# Designing a minibinder against a Glutamicibacter effector binding domain

The target is the effector binding domain of a bacterial transcription activator from Glutamicibacter.

Target sequence: MSAEQFPEPVIEDHPLVHLALIRKTLGFDEIRAFYDASFPQLFAALQDSGRRLVGAPLGITYGTPGRLIDLAVALPLDAPLGSVQPVVGAILPAARTATLVVQGDYEQLAAAHAHLRQWVLEQGLNPAEVAWEQYLTQPEPDADPAQNLTKIGLVLAG

Starting binder sequence: MRVRIFNPDPENPEEDLERWTAMMIMAVTAILEFQLELFLEEDEDGDEDERDEVREALEEIKELRKEAKEAMRRFRRQ

Structure prediction before any mutation:
């Protein structure tokens, strides 16, 4: 009997979360440029706003991918942010979400997302078209990938 | 409570932000790889041109992850 690779998923009812958010529909050749621009703009908006982070950064995917993908990068905040383009004040709505925390190299995340989706279906639940990752460890220059912690979420449909 | 994750140096944030960018790319490409592979698996009877575009996207995703991983390694040397 093989050891379990990922922890048992849990279902969470998370409250509404205020976000500083950058969201865009992209082709795959635009991903690097999107992320290159996103974190500096989010950091500047956070500093200018006086808002406080209440959690780690989020990467969000929306919809079913095809030639185009709908992506966001977000910072969770203690209060609403007034929008100053390209950063918008947004929300992550209160939602029932299946989650698990992955320890290890990011190459495991594809399998982790697959496991989470399969688990949701086995529970008789319906995944919505929103998935996210929350990056709980800083990308330090000498970080050991085996120690990365990533919380992943799959929003459930009503 | 104060969050200690994502705290770039306000005087010189650029390297911290570049590391976050590389890390995010390595992670998000894994989600996208999964979603695209699932698309191909579930749409076996679909439009072959669209399926070819998705296969090309998968190759681009893998190359992008490789580049981000290499960039992360180079940050250690500086």
């Amino acid at each position: 009997m093989s050891a379990e690779q990922f922890p048992e998923p849990v279902i969470e009812d998370h409250p509404l979360v205020h976000l500083a958010l950058i969201r865009k529909t992209l082709g795959f050749d635009e991903i690097r440029a999107f992320y290159d621009a996103s974190f500096p703009q989010l950091f500047a908006a956070l500093q200018d706003s006086g808002r406080r982070l209440v959690g780690a950064p989020l990467g969000i995917t929306y919809g079913t991918p095809g030639r185009l993908i709908d992506l966001a990068v977000a910072l969770p905040l203690d209060a609403p942010l007034g929008s100053v383009q390209p950063v918008v004040g947004a929300i992550l709505p209160a939602a029932r979400t299946a989650t698990l925390v992955v320890q290890g190299d990011y190459e495991q995340l594809a399998a982790a997302h697959a496991h989470l989706r399969q688990w949701v279906l086995e529970q008789g639940l319906n995944p919505a078209e929103v998935a996210w990752e929350q990056y709980l460890t800083q990308p330090e220059p000498d970080a050991d990938p085996a120690q990365n912690l990533t919380k992943i979420g799959l929003v459930l449909a009503g | 409570m104060r969050v200690r994750i994502f705290n770039p140096d306000p005087e010189n944030p650029e390297e911290d932000l570049e590391r976050w960018t590389a890390m995010m790319i390595m992670a998000v490409t894994a989600i996208l790889e999964f979603q695209l592979e699932l698309f191909l698996e579930e749409d076996e009877d679909g439009d072959e041109d669209e399926r070819d575009e998705v296969r090309e996207a998968l190759e681009e995703i893998k190359e992008l992850r490789k580049e981000a991983k290499e960039a992360m390694r180079r940050f250690r040397r500086q």

All structures and binding outcomes described here are computed predictions, not measurements.

## The first helix and the N-terminal loop

Variant 1 swaps binder Ala22 to Leu and Ile31 to Leu. Ala22 has no steady target contact, while Ile31 lies against target Thr61, His113 and Glu133. Predicted engagement of the target intensifies, and this variant becomes the template, the design on which further swaps are made. Leu31 adds target Ala131 while Leu22 finds no steady partner, suggesting a better fit at position 31, although neither swap is tested alone.

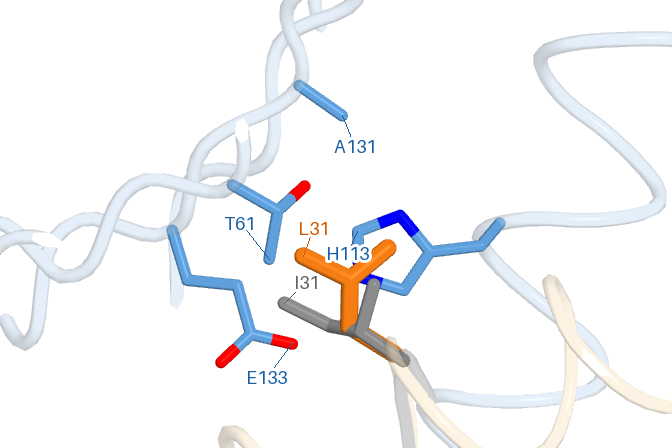
Ile31 to Leu, with the old side chain gray, the new one orange, and target Thr61, His113, Ala131 and Glu133 blue. Each close-up shows one of several predicted models, with close polar atoms joined by dashes; only those that persist from model to model count as bonds in the text.

Variant 2 changes Leu17 to Glu and Leu32 to Tyr. Leu17 covers target Phe39, Pro40 and Phe43, and Leu32 meets target Ile69. The pair likely disfavors complex formation and is dropped. Tyr32 adds target Phe28 and Ile31, but Glu17 only grazes its patch, where a carboxylate probably suits the nonpolar rings poorly.

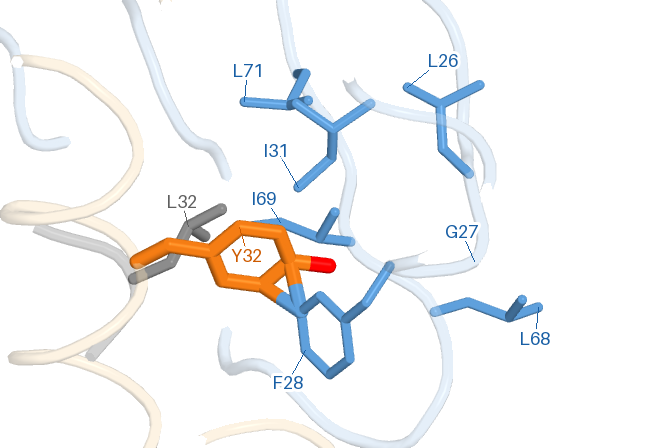
Leu32 to Tyr beside target Phe28, Ile31 and Ile69.

Variant 3 swaps binder Val3 to Ser and Phe39 to His. In the template, the valine has no steady contact and the phenylalanine brushes target Thr64 and Pro65. The variant shows better predicted binding and becomes the template. Ser3 forms a backbone-to-backbone hydrogen bond with target Leu53, while His39 meets target Thr64 and bonds to the backbone of Pro65. Either could contribute.

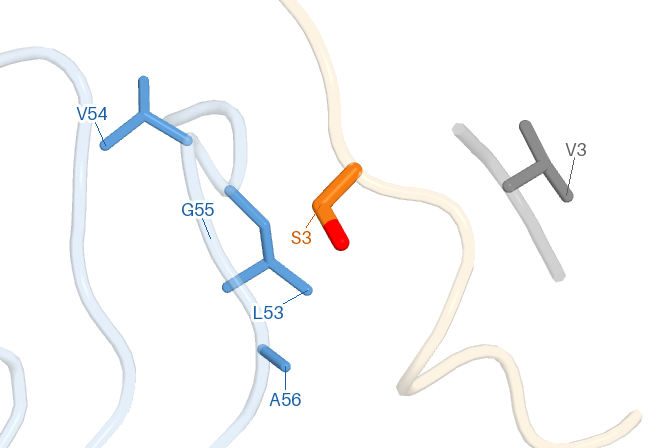
Val3 to Ser near target Leu53, Val54 and Gly55, with the old binder overlaid on the new pose.

Variant 4 changes Phe6 to Lys and Ala27 to Phe. Phe6 nestles among target Phe39, Phe43, Leu53, Pro57 and Leu75; Ala27 faces target Tyr106 and Tyr135. Modelled binding is impaired, so the template stays. Phe27 reaches more of the target, but Lys6 gives up the hydrophobic cluster, making only a backbone hydrogen bond to target Gln138. Lost aromatic burial plausibly outweighs any gain.

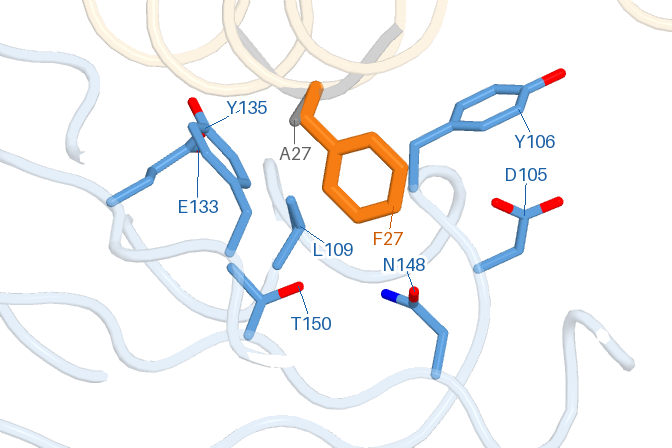
Ala27 to Phe among target Tyr106, Leu109 and Tyr135.

## The central helical face

Variant 5 combines Met24 to Leu, Phe34 to Trp and Leu64 to Ile. Met24 reaches target Tyr35, Phe39, Gly59, Val73 and Tyr135. Phe34 rests on target Ala110, His113, Ala114 and Arg117, and Leu64, in the second helix, touches target Ile31. Modelling suggests that the binder loses affinity, and the swaps are discarded. Leu24 misses target Gly59, Trp34 gains no partners, and Ile64 shifts to target Arg32. Methionine's flexible reach may matter here.

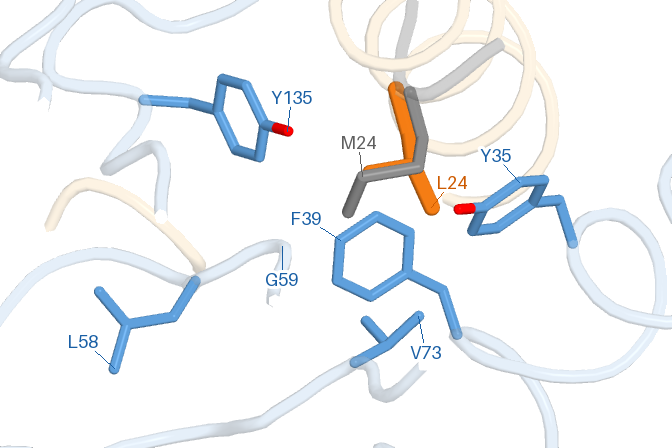
Met24 to Leu among target Tyr35, Phe39, Gly59, Val73 and Tyr135.

Variant 6 swaps Trp20 to Val and Phe34 to Arg. Trp20 spans target Phe39, Pro57, Gln138 and Pro139, while Phe34 lies along the target helix bearing His113. Relative to the template, the predicted interaction is far weaker, and neither swap is kept. Val20 retains only target Phe39 and Pro139, and Arg34 only target Ala110. Removing both aromatic side chains probably leaves much of the interface unfilled.

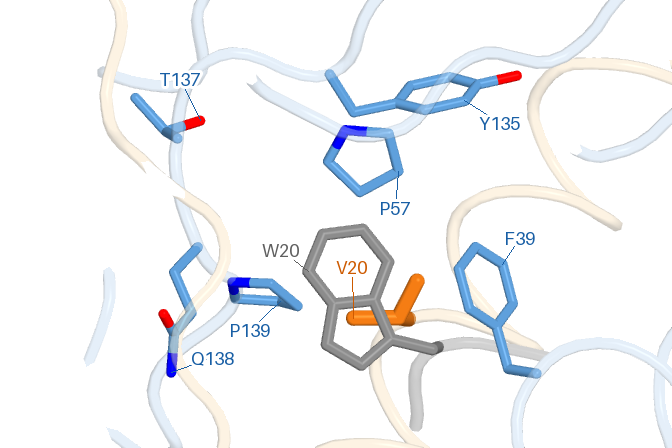
Trp20 to Val near target Phe39, Pro57, Gln138 and Pro139.

## Loop contacts and flanking helical sites

Variant 7 changes Arg4 to Gln and Phe75 to Met. Arg4 skims target Gln138, and Phe75, in the second helix, leans on target Pro141. Predicted engagement persists essentially unchanged, and the template stands. Gln4 touches target Leu53 and makes a backbone hydrogen bond to Gln138, but Met75 has no steady partner and binder Ser3 loses its backbone bond. Gains and losses may cancel.

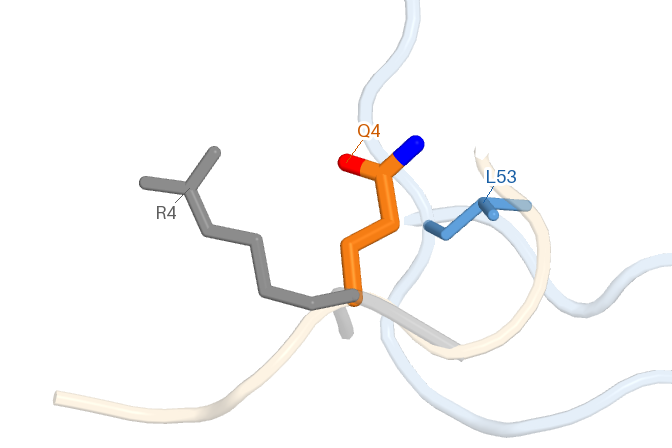
Arg4 to Gln beside target Leu53.

Variant 8 combines Ile5 to Glu, Ile25 to Leu and Leu31 to His. Ile5 contacts target Ala56, Pro57 and Leu136, Ile25 meets target Arg32, and Leu31 sits among target Thr61, His113, Ala131 and Glu133. The combination likely disfavors complex formation and is set aside. Leu25 adds target Tyr35, but Glu5 makes only glancing contact and His31 loses target Thr61 and Glu133. Polarity at formerly hydrophobic positions is a plausible cause.

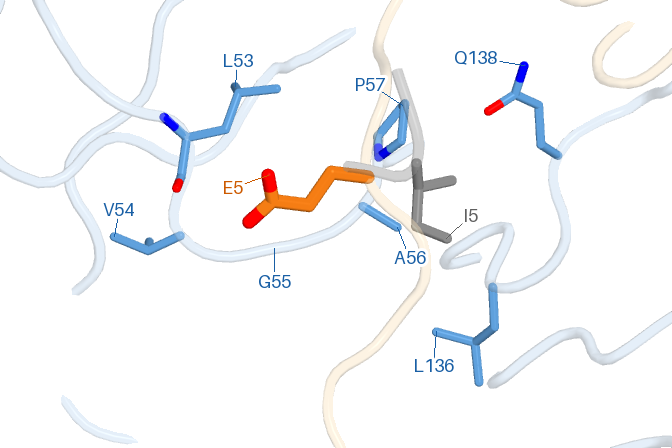
Ile5 to Glu near target Gly55, Ala56, Pro57 and Leu136.

Variant 9 swaps Ile5 to Leu and Glu53 to Arg. Ile5 bridges target Ala56, Pro57 and Leu136, whereas Glu53, in the second helix, hardly reaches target Arg67. The variant shows about the same predicted binding and is not adopted. Leu5 shifts to target Leu53, Gly55 and Ala56, and Arg53 has no steady contact. The loop seems able to accommodate a different hydrophobic shape.

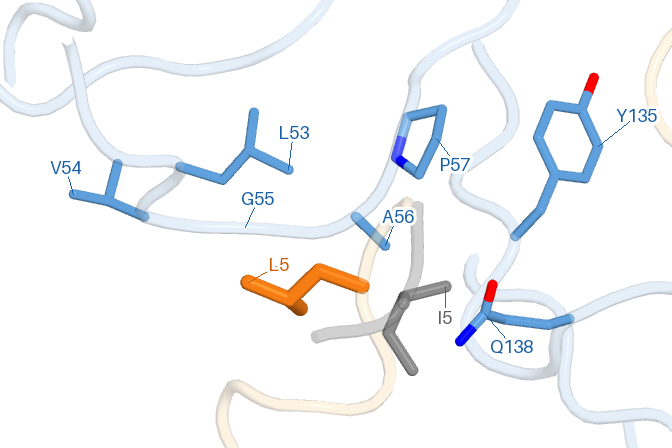
Ile5 to Leu near target Leu53, Gly55, Ala56 and Pro57.

Variant 10 changes Thr21 to Arg, Leu22 to Lys and Leu31 to Asn. Thr21 touches target Tyr35 and Asp36, hydrogen bonding to the tyrosine's backbone. Leu22 brushes target Arg32, and Leu31 occupies the site by target His113. Modelled binding is severely impaired, so the template stays. Arg21 forms a salt bridge with target Asp36 but lacks the backbone bond, Lys22 has no steady partner, and Asn31 keeps only target His113. The new charge pair apparently cannot repay these losses.

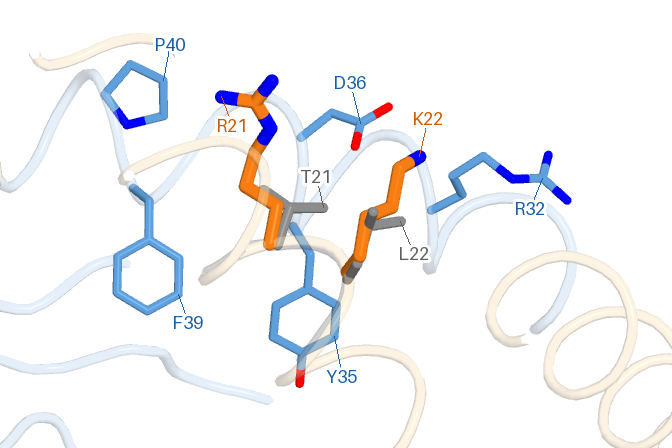
Thr21 to Arg and Leu22 to Lys near target Arg32, Tyr35 and Asp36.

## The target's proline-rich loop and aromatic patches

Variant 11 combines Pro8 to Asn, Arg19 to Val and Arg76 to Trp. Pro8, in the binder's loop, rests on target Phe43. Arg19 lies along target Pro139 and Pro141, bonding to the former's backbone, and Arg76 skims the same target loop. Modelling suggests a large loss of affinity, and the swaps are dropped. Trp76 covers target Pro139 through Pro141, yet Asn8 scarcely meets target Phe43 and Val19 loses the hydrogen bond and target Pro141. Removing proline may also loosen the binder's loop.

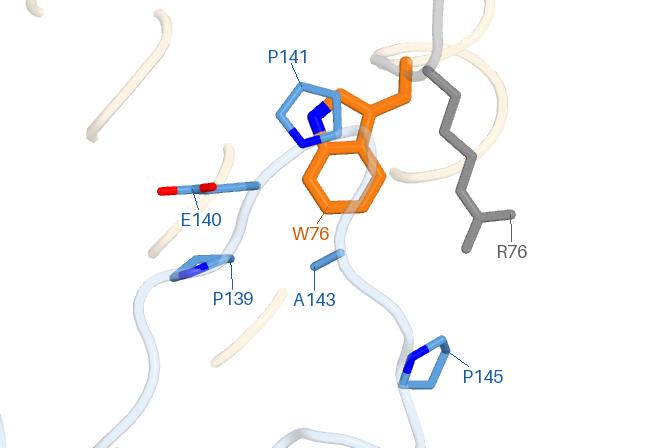
Arg76 to Trp beside target Pro139, Glu140 and Pro141.

Variant 12 swaps Met26 to Leu and Leu64 to Phe. The old residues touch target Tyr106 and Ile31, respectively. The predicted interaction is weaker than that of the template, which is retained. Both contacts survive, and Phe64 adds target Arg32, so the local contacts do not explain the decline, although the binder's loop loses some of its own.

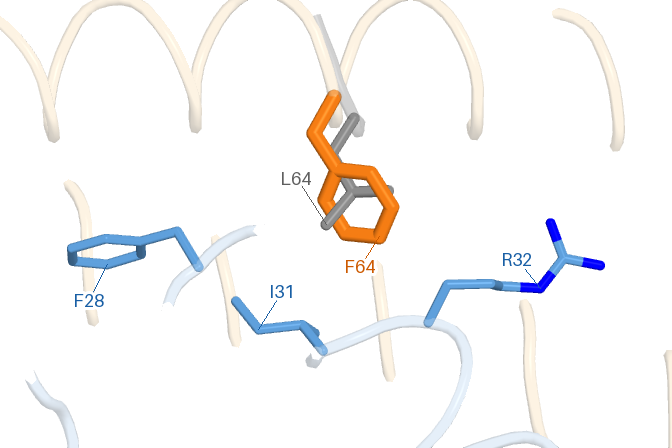
Leu64 to Phe near target Phe28, Ile31 and Arg32.

Variant 13 changes Ile5 to Pro and Leu17 to Ala. Ile5 lies against target Ala56, Pro57 and Leu136, and Leu17 against target Phe39, Pro40 and Phe43. Predicted engagement wanes, and neither swap is kept. Pro5 has only a backbone hydrogen bond to target Gln138, and Ala17 hardly reaches the phenylalanines. As with glutamate at these positions, lost hydrophobic contact is the likely cost.

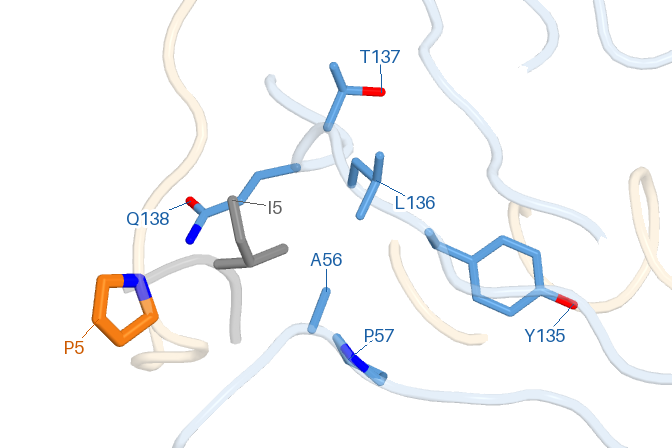
Ile5 to Pro near target Ala56, Pro57, Leu136 and Gln138.

Variant 14 swaps Leu22 to Phe and Met23 to Tyr. Leu22 grazes target Arg32, while Met23 sits among target Tyr106, Tyr135 and Pro139. The pair likely disfavors complex formation and is discarded. Phe22 settles against target Arg32 and Tyr23 adds target Asn148, but binder Glu18 loses its salt bridge to that arginine and binder Ala27 leaves target Tyr106. The larger rings may displace their neighbors.

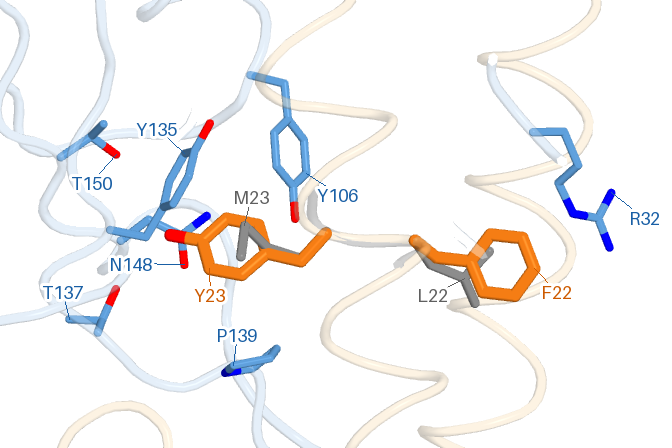
Met23 to Tyr and Leu22 to Phe near target Arg32, Tyr106, Tyr135 and Pro139.

Variant 15 combines Met23 to Val, Val28 to Ile and Ala30 to Gln. Met23 touches target Tyr106, Tyr135 and Pro139, Val28 meets target Tyr35, and Ala30 faces target Leu109 and Ala110. The variant shows better predicted binding and becomes the template. Val23 releases target Tyr135, which binder Trp20 now contacts. Ile28 adds target Gly59 and Thr61, plus a backbone hydrogen bond to Glu133. Gln30 adds target Tyr106 and Glu107 and bonds to the backbone of Ala110. Together, the swaps may distribute bulk more snugly along the helix.

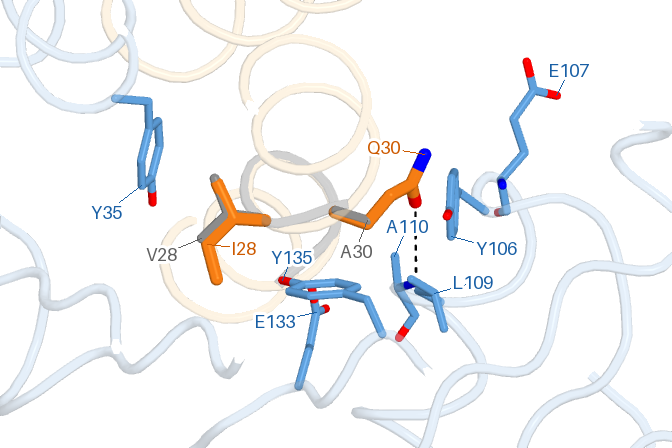
Val28 to Ile and Ala30 to Gln among target Tyr35, Tyr106, Glu107, Ala110 and Glu133.

## The target loops around Gly55 and Pro139

Variant 16 changes Ile5 to Phe and Ile25 to Thr. Ile5 now contacts target Ala56, Pro57, Leu136 and Gln138, and Ile25 meets target Arg32 and Tyr35. Modelled binding is about unchanged, so the template stays. Phe5 lies along target Leu53 through Ala56, while Thr25 makes only light contact. As with leucine, an alternative hydrophobic fit at position 5 may compensate for what is lost.

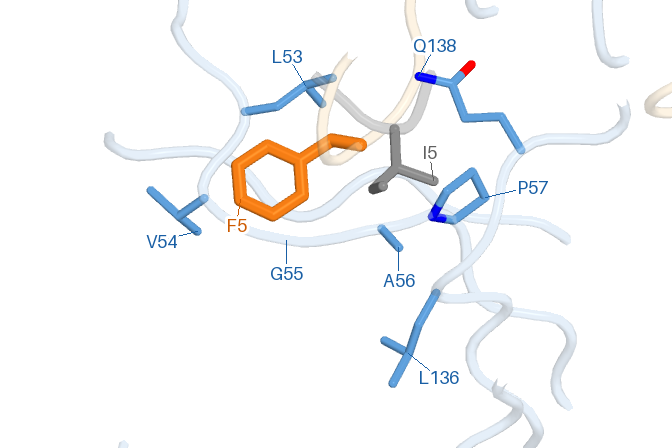
Ile5 to Phe beside target Leu53, Val54, Gly55 and Ala56.

Variant 17 combines Arg19 to Tyr, Met26 to Glu and Glu53 to Asp. Arg19 holds target Pro139 and Pro141, Met26 touches target Tyr106, and Glu53 brushes target Arg67. Modelling suggests that the binder roughly retains its affinity, and the template stands. Tyr19 lacks arginine's hydrogen bond but covers target Pro139 through Pro141, perhaps supplying surface that valine could not. Glu26 keeps target Tyr106 despite approaching the like-charged Asp105, and binder Asp53 remains peripheral.

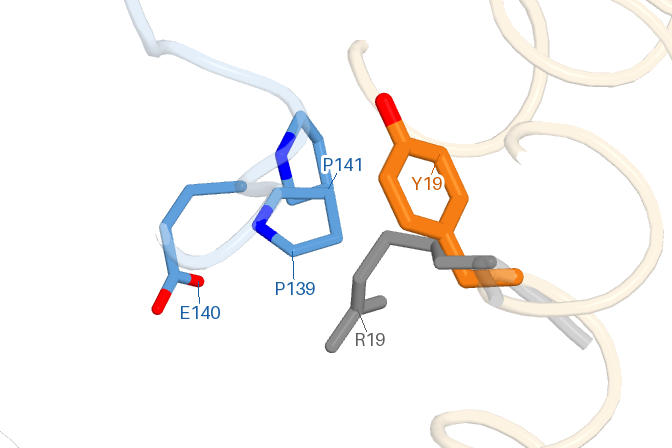
Arg19 to Tyr beside target Pro139, Glu140 and Pro141.

## What the target wants from a binder

The best design is variant 15, predicted to bind far better than the start. It carries Val3 to Ser, Ala22 to Leu, Met23 to Val, Val28 to Ile, Ala30 to Gln, Ile31 to Leu and Phe39 to His.

Final binder sequence: MRSRIFNPDPENPEEDLERWTLVMIMAITQLLEFQLELHLEEDEDGDEDERDEVREALEEIKELRKEAKEAMRRFRRQ

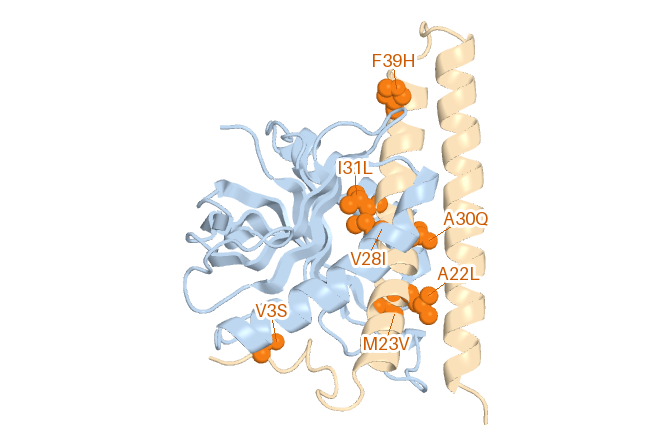
The final complex, with the target pale blue, the binder pale orange, and side chains that differ from the start as orange spheres.

Because every variant combines swaps, preferences at single positions remain inferences. The predictions favor a hydrophobic first-helix face built from binder Leu17, Trp20, Met24, Ile28, Leu31 and Phe34, with compact residues at 23 and 27. In the binder's loop, they favor Phe6, Pro8 and a sizeable nonpolar residue at 5, whether Ile, Leu or Phe.

Around this core, they favor hydrogen-bonding side chains at binder positions 21 and 30, Arg or Tyr at 19, and Leu at 64. Ser3 and His39 are favored as a pair, although Ser3's backbone bond can disappear without a predicted penalty. Binder position 53 tolerates either charge.

The predictions argue against charged or polar residues at binder positions 5, 6, 17, 31 and 34, against shrinking Leu17 or Trp20, and against adding large rings merely to touch more of the target.